# Maturing a nanobody against an SRPBCC family protein, mutation by mutation

The target was an SRPBCC family protein from Comamonadaceae: MFTVSCVEDMRCSPLAAFGYAGDYANDSAWRRGVLSMAYESGGPVAPGARTREIFRVMGLRTVILAEVTDYTPGRTAFRTVSGPVRCDGSREFCAGPLGTRFTYTLNVRDTGPFRPLEPLISFLLARQVPADLRRLKLRLEAGL

The starting nanobody, the first template, with residues numbered sequentially along the chain: EVQLVESGGGLVQAGGSLRLSCVASGITFNYFQIAWYRQPPGNERDWVATIRVIGTDYADSVKGRFTVSRDNAKNTLYLQMNSLEPEDTATYYCWDQVLLIWGQGTLVTVSS

The predicted pose of the binder on its target:
């Protein structure tokens, strides 16, 4: 098991950043590999809401189901319900030097059948997560 | 203080149209997800539509008949309701998903 945590300072208000990146349905716009992300109930974000993510890695499509575990002003968190790996994560949006300080945390609890590859997975995520946050930053700073 | 105020409700005959407004004060809509909910008499609030920073989503029961739009200069969210049915009778609320606040509601009555 391992954790990836990344901080990104962005030139936008914390409320604007939270409104965009706190809504999981927008994830396909800034997280590489996410082909689609939608709420199963069709409603807005709330604790207990379930997301269905279609993710592609190396040409393979996989379905990840997650549940929102926390949704309060400036913070949201989730845990996986179904998928190839078990993880949980959080997104925190605070005032920062450029406007917003965004803290993205991903806890990978069990890589299941991929446990022998965990060092490689950790290395790849440690590179991909900062790149995803930079894409988010560029979108938010451009006014979307 | 941030407030959401709905207006434009009223009595309309089946097949008719109505446009609801949700005016925000103290906040700019450009960066916030806002939703429309409705509460039919004697029932719980149901989700109707969500305008996101990018894109919109609709409940199946209103797709093709209702349209959400926004005017950021006026901090106003609109719900255009066409082809109204008696089942659309409800108090309509707007809800700010970022601030977790509700408006006070506007009543829509659709007569046969």
């Amino acid at each position: 098991m391992f954790t990836v945590s990344c901080v990104e300072d962005m030139r936008c208000s914390p409320l604007a950043a939270f409104g965009y990146a706190g809504d999981y349905a927008n994830d396909s716009a800034w997280r590489r590999g996410v082909l689609s992300m939608a709420y199963e109930s069709g409603g807005p974000v709330a604790p207990g809401a379930r997301t269905r993510e279609i993710f592609r890695v190396m040409g393979l499509r996989t379905v990840i189901l997650a549940e929102v575990t926390d949704y309060t002003p400036g913070r949201t968190a989730f845990r996986t319900v179904s998928g190839p790996v078990r993880c949980d994560g959080s997104r925190e949006f605070c005032a920062g030097p450029l406007g917003t300080r965004f803290t993205y945390t991903l806890n990978v609890r069990d890589t299941g059948p991929f446990r022998p590859l965990e060092p490689l997975i950790s290395f790849l995520l440690a590179r991909q997560v900062p790149a995803d946050l930079r894409r988010l930053k560029l979108r938010l700073e451009a006014g979307l | 203080e941030v407030q959401l105020v709905e207006s434009g409700g009223g009595l309309v005959q089946a097949g008719g149209s109505l446009r609801l407004s949700c005016v925000a004060s103290g906040i700019t809509f450009n960066y916030f997800q806002i939703a429309w909910y409705r509460q039919p008499p004697g029932n719980e609030r149901d989700w109707v539509a969500t305008i996101r920073v990018i894109g919109t989503d609709y409940a199946d029961s209103v797709k093709g008949r209702f349209t959400v739009s926004r005017d950021n200069a006026k901090n106003t969210l609109y719900l255009q309701m066409n082809s109204l049915e008696p089942e659309d009778t409800a108090t309509y609320y707007c809800w700010d998903q970022v601030l977790l606040i509700w408006g006070q509601g506007t009543l829509v009555t659709v007569s046969s």

Every structure and every change in binding described here was computed by a model that scores predicted interfaces; none was measured.

## p.Val53Ser and p.Val98Leu

In the template, Val53 in CDR2 packed against the target's Tyr20, and Val98 in CDR3 packed against the target's Leu15. This mutant changed both. There was reason to expect that p.Val53Ser with p.Val98Leu would make binding to the target much weaker, so the template was kept. The model could not settle on a placement for either new side chain. Serine is smaller and more polar than valine, which may have suited Tyr20 poorly, but the pair cannot show which mutation did the harm.

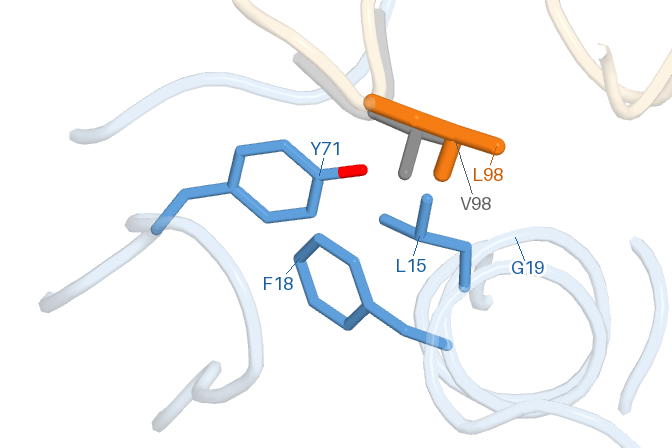
p.Val98Leu, with the old side chain in gray, the new one in orange and the target's Leu15, Phe18, Gly19 and Tyr71 in blue. These views use one predicted model apiece and draw its polar contacts as dashes; the text goes by what most predictions agree on, which may be fewer bonds.

## p.Val53Thr

Here Val53, the CDR2 residue resting on the target's Tyr20, was changed alone. Threonine is close to valine in size but carries a hydroxyl group. Put simply, p.Val53Thr was predicted to make this binder stick to the target less tightly, and the template stayed in place. Thr53 had no reliable modelled position. Since size barely changed, the added polarity is the likelier cause.

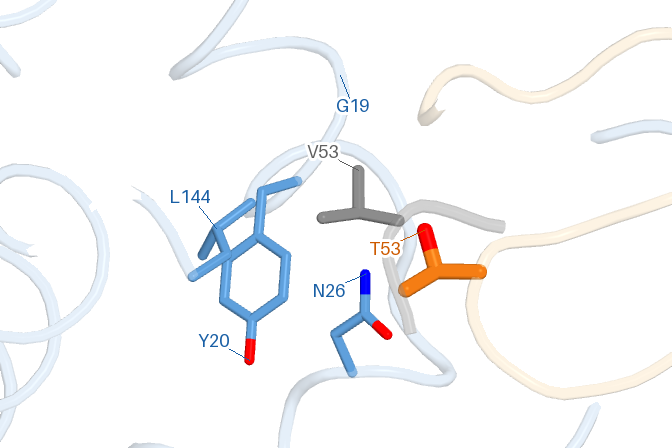
p.Val53Thr, near the target's Gly19, Tyr20, Asn26 and Leu144.

## p.Tyr31Leu and p.Val53Ile

Tyr31 in CDR1 lay against the target's Ala16, while Val53 again sat on Tyr20. Both were replaced with nonpolar residues. Together, p.Tyr31Leu and p.Val53Ile yielded a binder that, compared to the template, was predicted to grip the target about as firmly. It was not carried forward. Leu31 made only light contact with the target's Ala16, Gly19 and Leu144, and Ile53 kept its hold on Tyr20. The nonpolar character of both replacements probably helped preserve the balance.

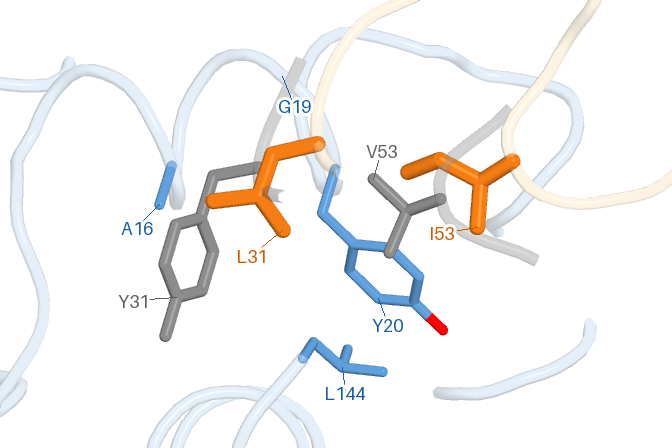
p.Tyr31Leu and p.Val53Ile, beside the target's Ala16, Gly19, Tyr20 and Leu144.

## p.Val98Tyr

Val98, in CDR3, packed on the target's Leu15. This mutation put a large aromatic ring with a hydroxyl group in its place. Upon p.Val98Tyr, the complex with the target was predicted to form far less readily, and the template was unchanged. The model found no dependable position for Tyr98. The simplest inference is size: a small side chain fitted beside Leu15, and a much larger one may not have.

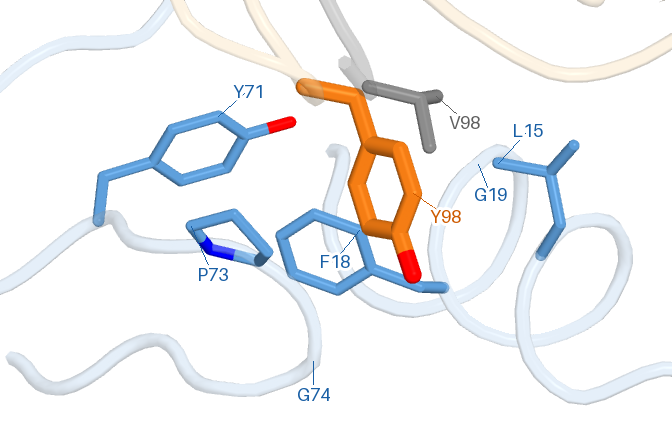
p.Val98Tyr, near the target's Leu15, Phe18, Gly19, Tyr71, Pro73 and Gly74.

## p.Gln97Trp

Gln97 in CDR3 was a busy residue. It packed on the target's Pro44, Val45 and Tyr71, its side chain hydrogen bonded to the backbone of Val45, and its own backbone hydrogen bonded to Tyr71. Against the template, the p.Gln97Trp variant was predicted to lose heavily on affinity, and it was set aside. Trp97 could not be placed with any certainty. A bulky, mostly nonpolar ring system is a poor stand-in for a polar amide, which may explain the loss.

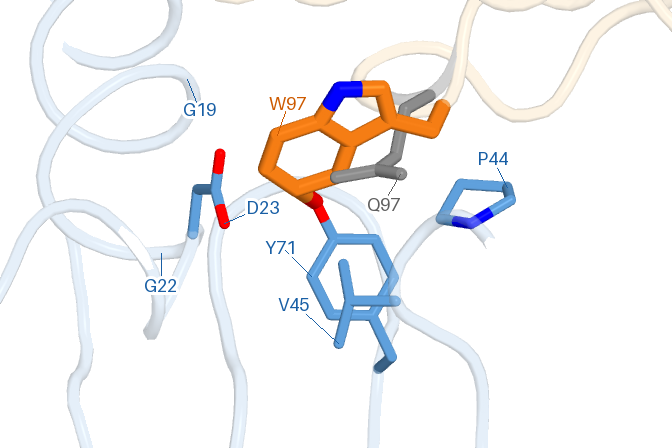
p.Gln97Trp, with the target's Gly19, Gly22, Asp23, Pro44, Val45 and Tyr71.

## p.Tyr31Phe and p.Phe32Met

These neighbors in CDR1 touched neighboring target residues: Tyr31 packed on Ala16 and Phe32 on Leu15. The mutant removed the tyrosine's hydroxyl and exchanged the phenylalanine for a flexible, nonpolar methionine. There was reason to expect that p.Tyr31Phe with p.Phe32Met would make binding to the target neither clearly stronger nor clearly weaker, and the template remained. Neither new side chain held a lasting contact with the target, so the contacts do not explain why predicted binding held up.

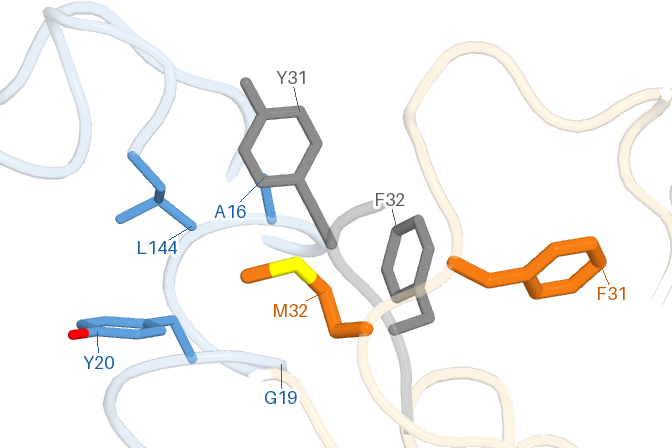
p.Tyr31Phe and p.Phe32Met, with the old binder laid onto the new pose, near the target's Ala16, Gly19, Tyr20 and Leu144.

## p.Phe32Leu

Phe32 was next changed by itself, trading its aromatic ring on the target's Leu15 for a smaller nonpolar side chain. Put simply, p.Phe32Leu was predicted to make this binder stick to the target much as before, which was not enough to replace the template. Leu32 packed on the target's Ala16 instead of Leu15, and the binder's Gln97 lost its packing on Pro44. One nonpolar contact in place of another probably kept the change small.

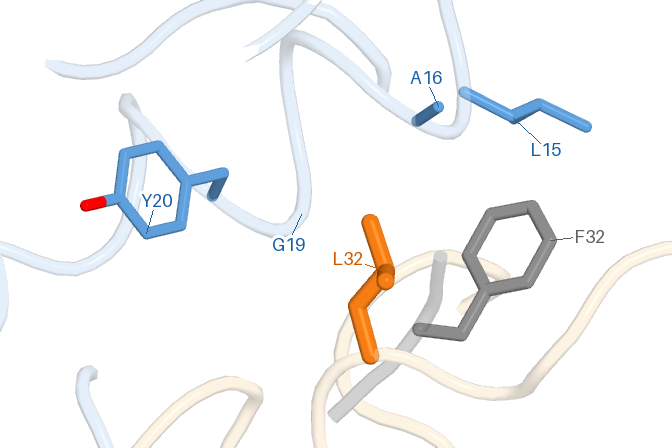
p.Phe32Leu, with the target's Leu15, Ala16, Gly19 and Tyr20.

## p.Gln33Lys

Gln33 in CDR1 packed on the target's Asp23, an acidic residue already held in a salt bridge by the binder's Arg52. Lysine would bring a second positive charge to the same spot. p.Gln33Lys yielded a binder that, compared to the template, was predicted to grip the target far less firmly, so it went no further. No trustworthy position emerged for Lys33. Repulsion between Lys33 and Arg52 is one plausible reason.

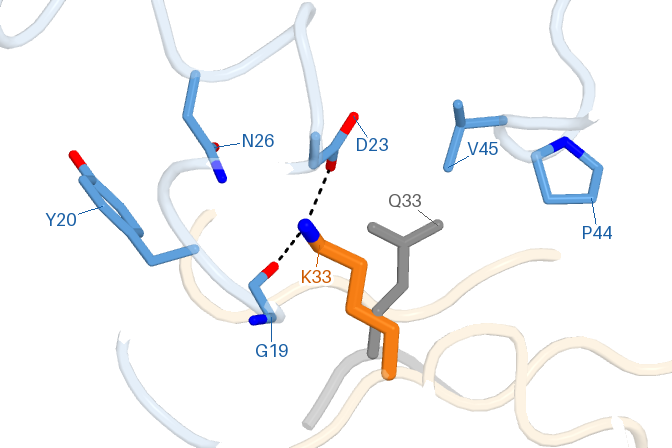
p.Gln33Lys, near the target's Gly19, Tyr20, Asp23, Asn26, Pro44 and Val45.

## p.Gln33Pro

The same glutamine, still packed on the target's Asp23, was now replaced by a compact, nonpolar residue. Upon p.Gln33Pro, the complex with the target was predicted to form more readily, and this mutant became the new template. Pro33 itself made only slight contact with the target's Gly19 and Asp23. The gains lay nearby, where the binder's Tyr31 now packed on Leu144 and its Ile54 on Asn26. A smaller residue at position 33 may have given these neighbors room to settle.

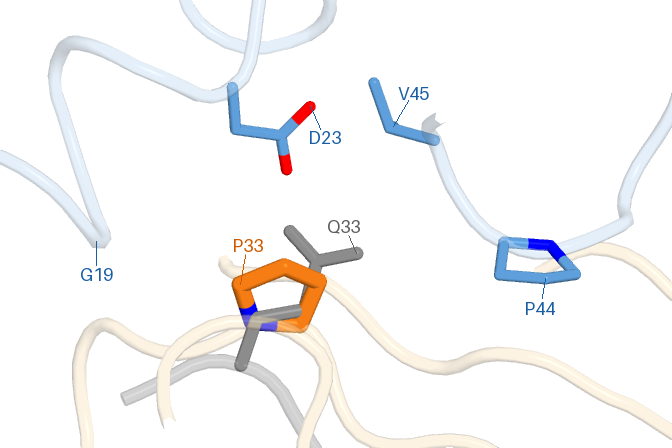
p.Gln33Pro, with the target's Gly19, Asp23, Pro44 and Val45.

## p.Tyr31Ser and p.Val53Thr

In the new template, Tyr31 packed on the target's Ala16, Gly143 and Leu144, and its side chain hydrogen bonded to the backbone of Gly143. Val53 still packed on Tyr20. Against the template, the variant with p.Tyr31Ser and p.Val53Thr was predicted to lose badly on affinity, and the template stood. Neither new residue had a clear modelled position. Serine is far too small to replace tyrosine's packing, but the threonine may have contributed too.

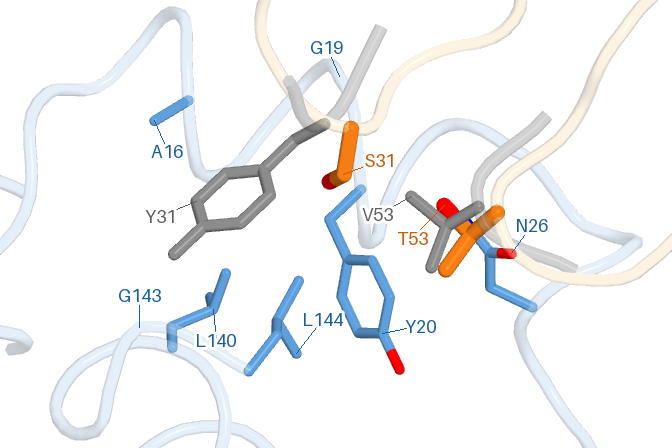
p.Tyr31Ser and p.Val53Thr, laid onto the earlier design's pose, near the target's Ala16, Gly19, Tyr20, Asn26, Leu140, Gly143 and Leu144.

## p.Arg52Ser

Arg52 in CDR2 formed a salt bridge with the target's Asp23 and packed on its Tyr39. Serine is short and uncharged. There was reason to expect that p.Arg52Ser would make binding to the target much weaker, and the template was retained. The model gave no firm placement for Ser52. The loss of the positive charge facing Asp23 is the likeliest reason.

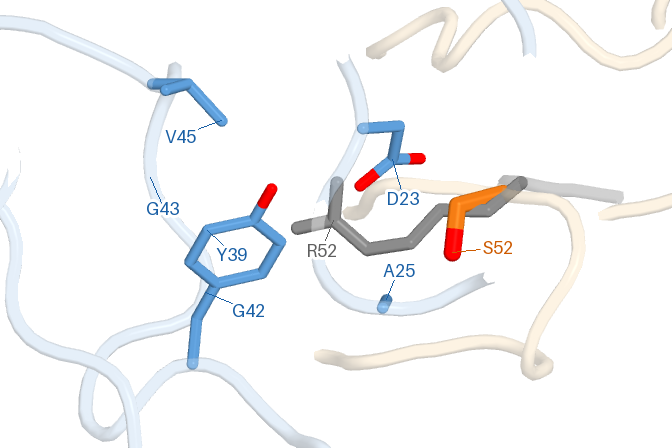
p.Arg52Ser, laid onto the earlier design's pose, with the target's Asp23, Ala25, Tyr39, Gly42, Gly43 and Val45.

## p.Val53Pro

Val53, still packed on the target's Tyr20, was replaced by another compact, nonpolar residue. Put simply, p.Val53Pro was predicted to make this binder stick to the target much more tightly, and it became the template. Pro53 kept the packing on Tyr20, and the binder's Trp95 gained a contact with Val45. Staying nonpolar beside Tyr20 probably helped, though these contacts alone hardly account for so large a gain.

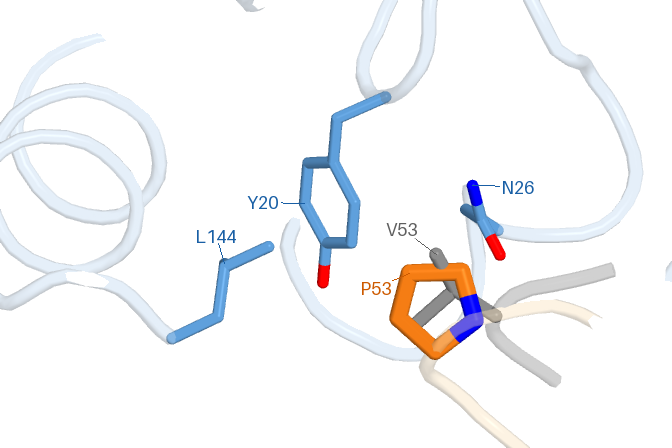
p.Val53Pro, near the target's Tyr20, Asn26 and Leu144.

## p.Tyr31Phe

Tyr31 now packed on the target's Gly143 and Leu144, with its side chain hydrogen bonded to the backbone of Gly143. This mutation removed only the hydroxyl. p.Tyr31Phe yielded a binder that, compared to the template, was predicted to grip the target about as firmly, and it was not adopted. Phe31 lost the hydrogen bond but still packed on Leu144. The aromatic ring therefore seemed to matter more here than the hydroxyl.

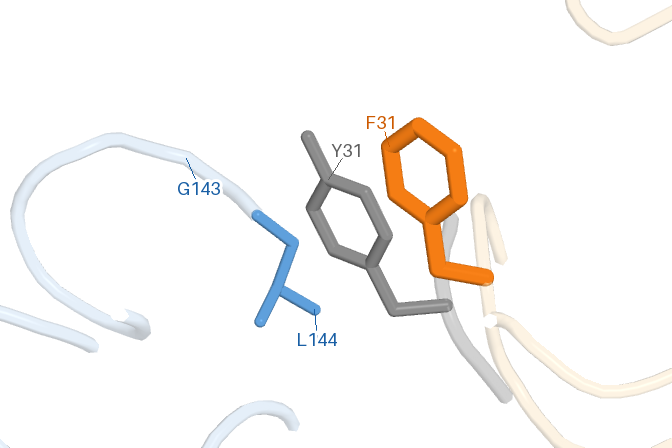
p.Tyr31Phe, with the target's Gly143 and Leu144.

## p.Ile54Tyr

Ile54 in CDR2 packed on the target's Asn26. Tyrosine offered a larger, aromatic side chain with a polar end. Upon p.Ile54Tyr, the complex with the target was predicted to form far less readily, leaving the template untouched. Tyr54 never reached a convincing position in the model. Its greater bulk may have been hard to accommodate.

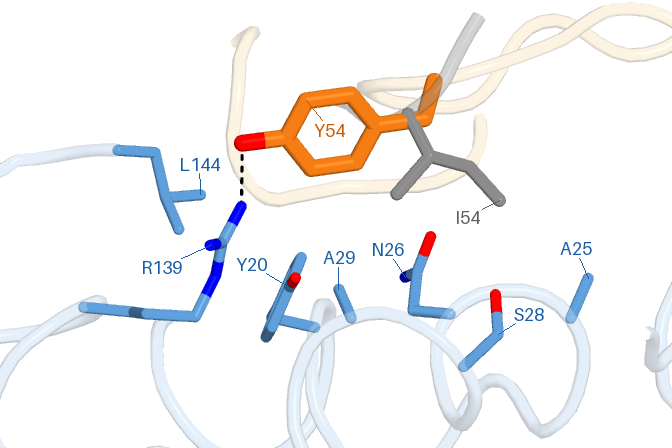
p.Ile54Tyr, near the target's Tyr20, Ala25, Asn26, Ser28, Ala29, Arg139 and Leu144.

## p.Gln97Asn and p.Leu100Lys

By this stage Gln97 packed on the target's Val45 and Tyr71, its side chain hydrogen bonded to Asp23, Tyr39 and Tyr71, and its backbone hydrogen bonded to Tyr71. Leu100, also in CDR3, packed on Tyr71 and Pro73. Against the template, the variant with p.Gln97Asn and p.Leu100Lys was predicted to win on affinity, and it became the template.

Asn97 packed on the target's Pro44 and hydrogen bonded through its side chain to the backbone of Val45, while Lys100 kept only the packing on Tyr71. Elsewhere, the binder's Tyr31 gained packing on Leu140 and a hydrogen bond to its backbone, and Phe32 packed on Gly19. Tyr37 lost its contacts with Gly43, and Trp95 its packing on Pro44. Asparagine keeps glutamine's amide on a shorter side chain, which may have helped, but the two mutations were not separated.

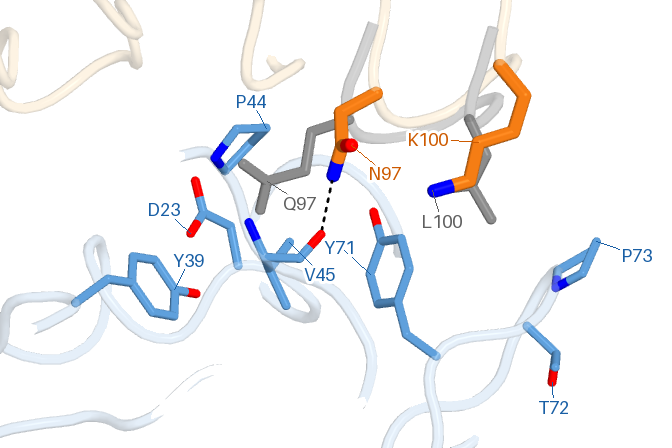
p.Gln97Asn and p.Leu100Lys, with the target's Asp23, Tyr39, Pro44, Val45, Tyr71, Thr72 and Pro73.

## p.Pro33Tyr

Pro33 packed on the target's Gly19 and Asp23. Tyrosine at this position was much larger and able to hydrogen bond. There was reason to expect that p.Pro33Tyr would make binding to the target much weaker, so the template held. Yet Tyr33 hydrogen bonded to the backbones of the target's Gly42 and Gly43 and packed on Val45. Among its neighbors, Ala35 lost its packing on Pro44 and Trp47 its packing on Gly43. The bulk may have disturbed them, but the contacts do not fully explain the result.

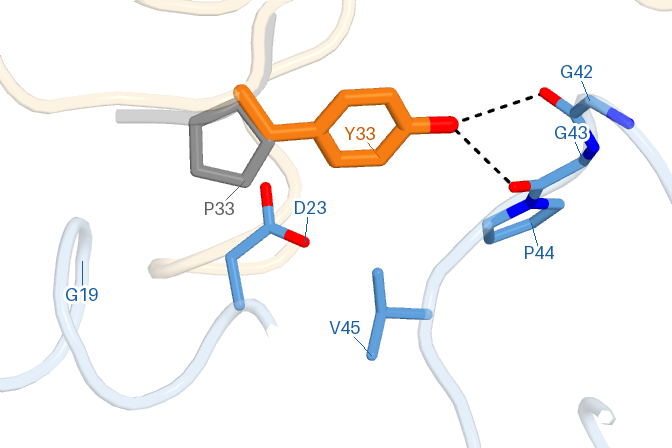
p.Pro33Tyr, near the target's Gly19, Asp23, Gly42, Gly43, Pro44 and Val45.

## p.Pro33Arg and p.Lys100Leu

This mutant replaced Pro33, on the target's Gly19 and Asp23, with a long, positively charged residue, and returned position 100, which packed on Tyr71, to leucine. Put simply, p.Pro33Arg with p.Lys100Leu was predicted to make this binder stick to the target much less tightly, and the template was not replaced. Arg33 formed a salt bridge with Asp23, but Arg52 lost its own. Leu100 still packed on Tyr71. One positive charge apparently displaced another with no net gain, although the share due to position 100 is unknown.

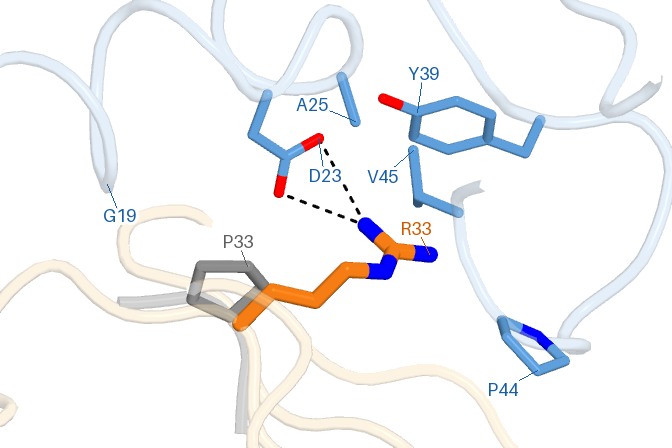
p.Pro33Arg, with the target's Gly19, Asp23, Ala25, Tyr39, Pro44 and Val45.

## The final design

The overall best was the template carrying p.Gln33Pro, p.Val53Pro, p.Gln97Asn and p.Leu100Lys, predicted to bind far more strongly than the starting nanobody: EVQLVESGGGLVQAGGSLRLSCVASGITFNYFPIAWYRQPPGNERDWVATIRPIGTDYADSVKGRFTVSRDNAKNTLYLQMNSLEPEDTATYYCWDNVLKIWGQGTLVTVSS

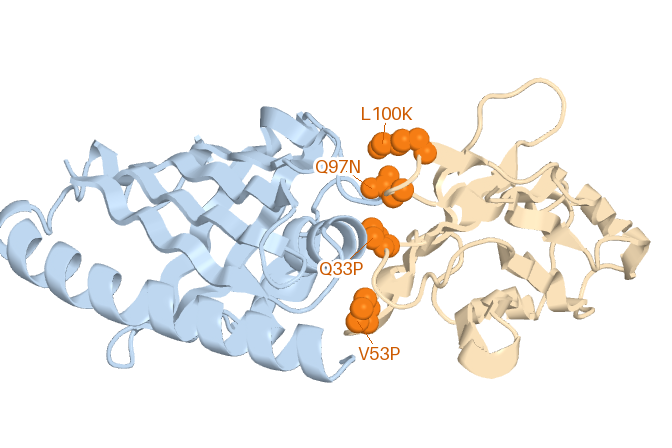
The whole final complex, with the target in pale blue, the binder in pale orange and the side chains that differ from the start as orange spheres.

## What this target wants from a binder

The predictions favored one positive charge facing the target's Asp23, supplied by Arg52. Adding a second at position 33 did not help: lysine alone lost, as did arginine paired with a change at position 100. Compact proline was favored there, and bulky tyrosine was not.

Beside the target's Tyr20, position 53 favored a compact, nonpolar residue, proline above all. Threonine lost on its own, and serine lost in a pair. Position 54 favored isoleucine over tyrosine.

Near the target's Ala16 and Leu144, position 31 favored an aromatic ring, with or without the hydroxyl. Leucine was tolerated in a pair, while serine appeared only in a losing one. Position 32 accepted phenylalanine or leucine.

In CDR3, position 98 favored small valine against Leu15 and disfavored tyrosine. Position 97 favored an amide able to hydrogen bond near Val45, not tryptophan. Whether asparagine there or lysine at position 100 brought the predicted gain remains open.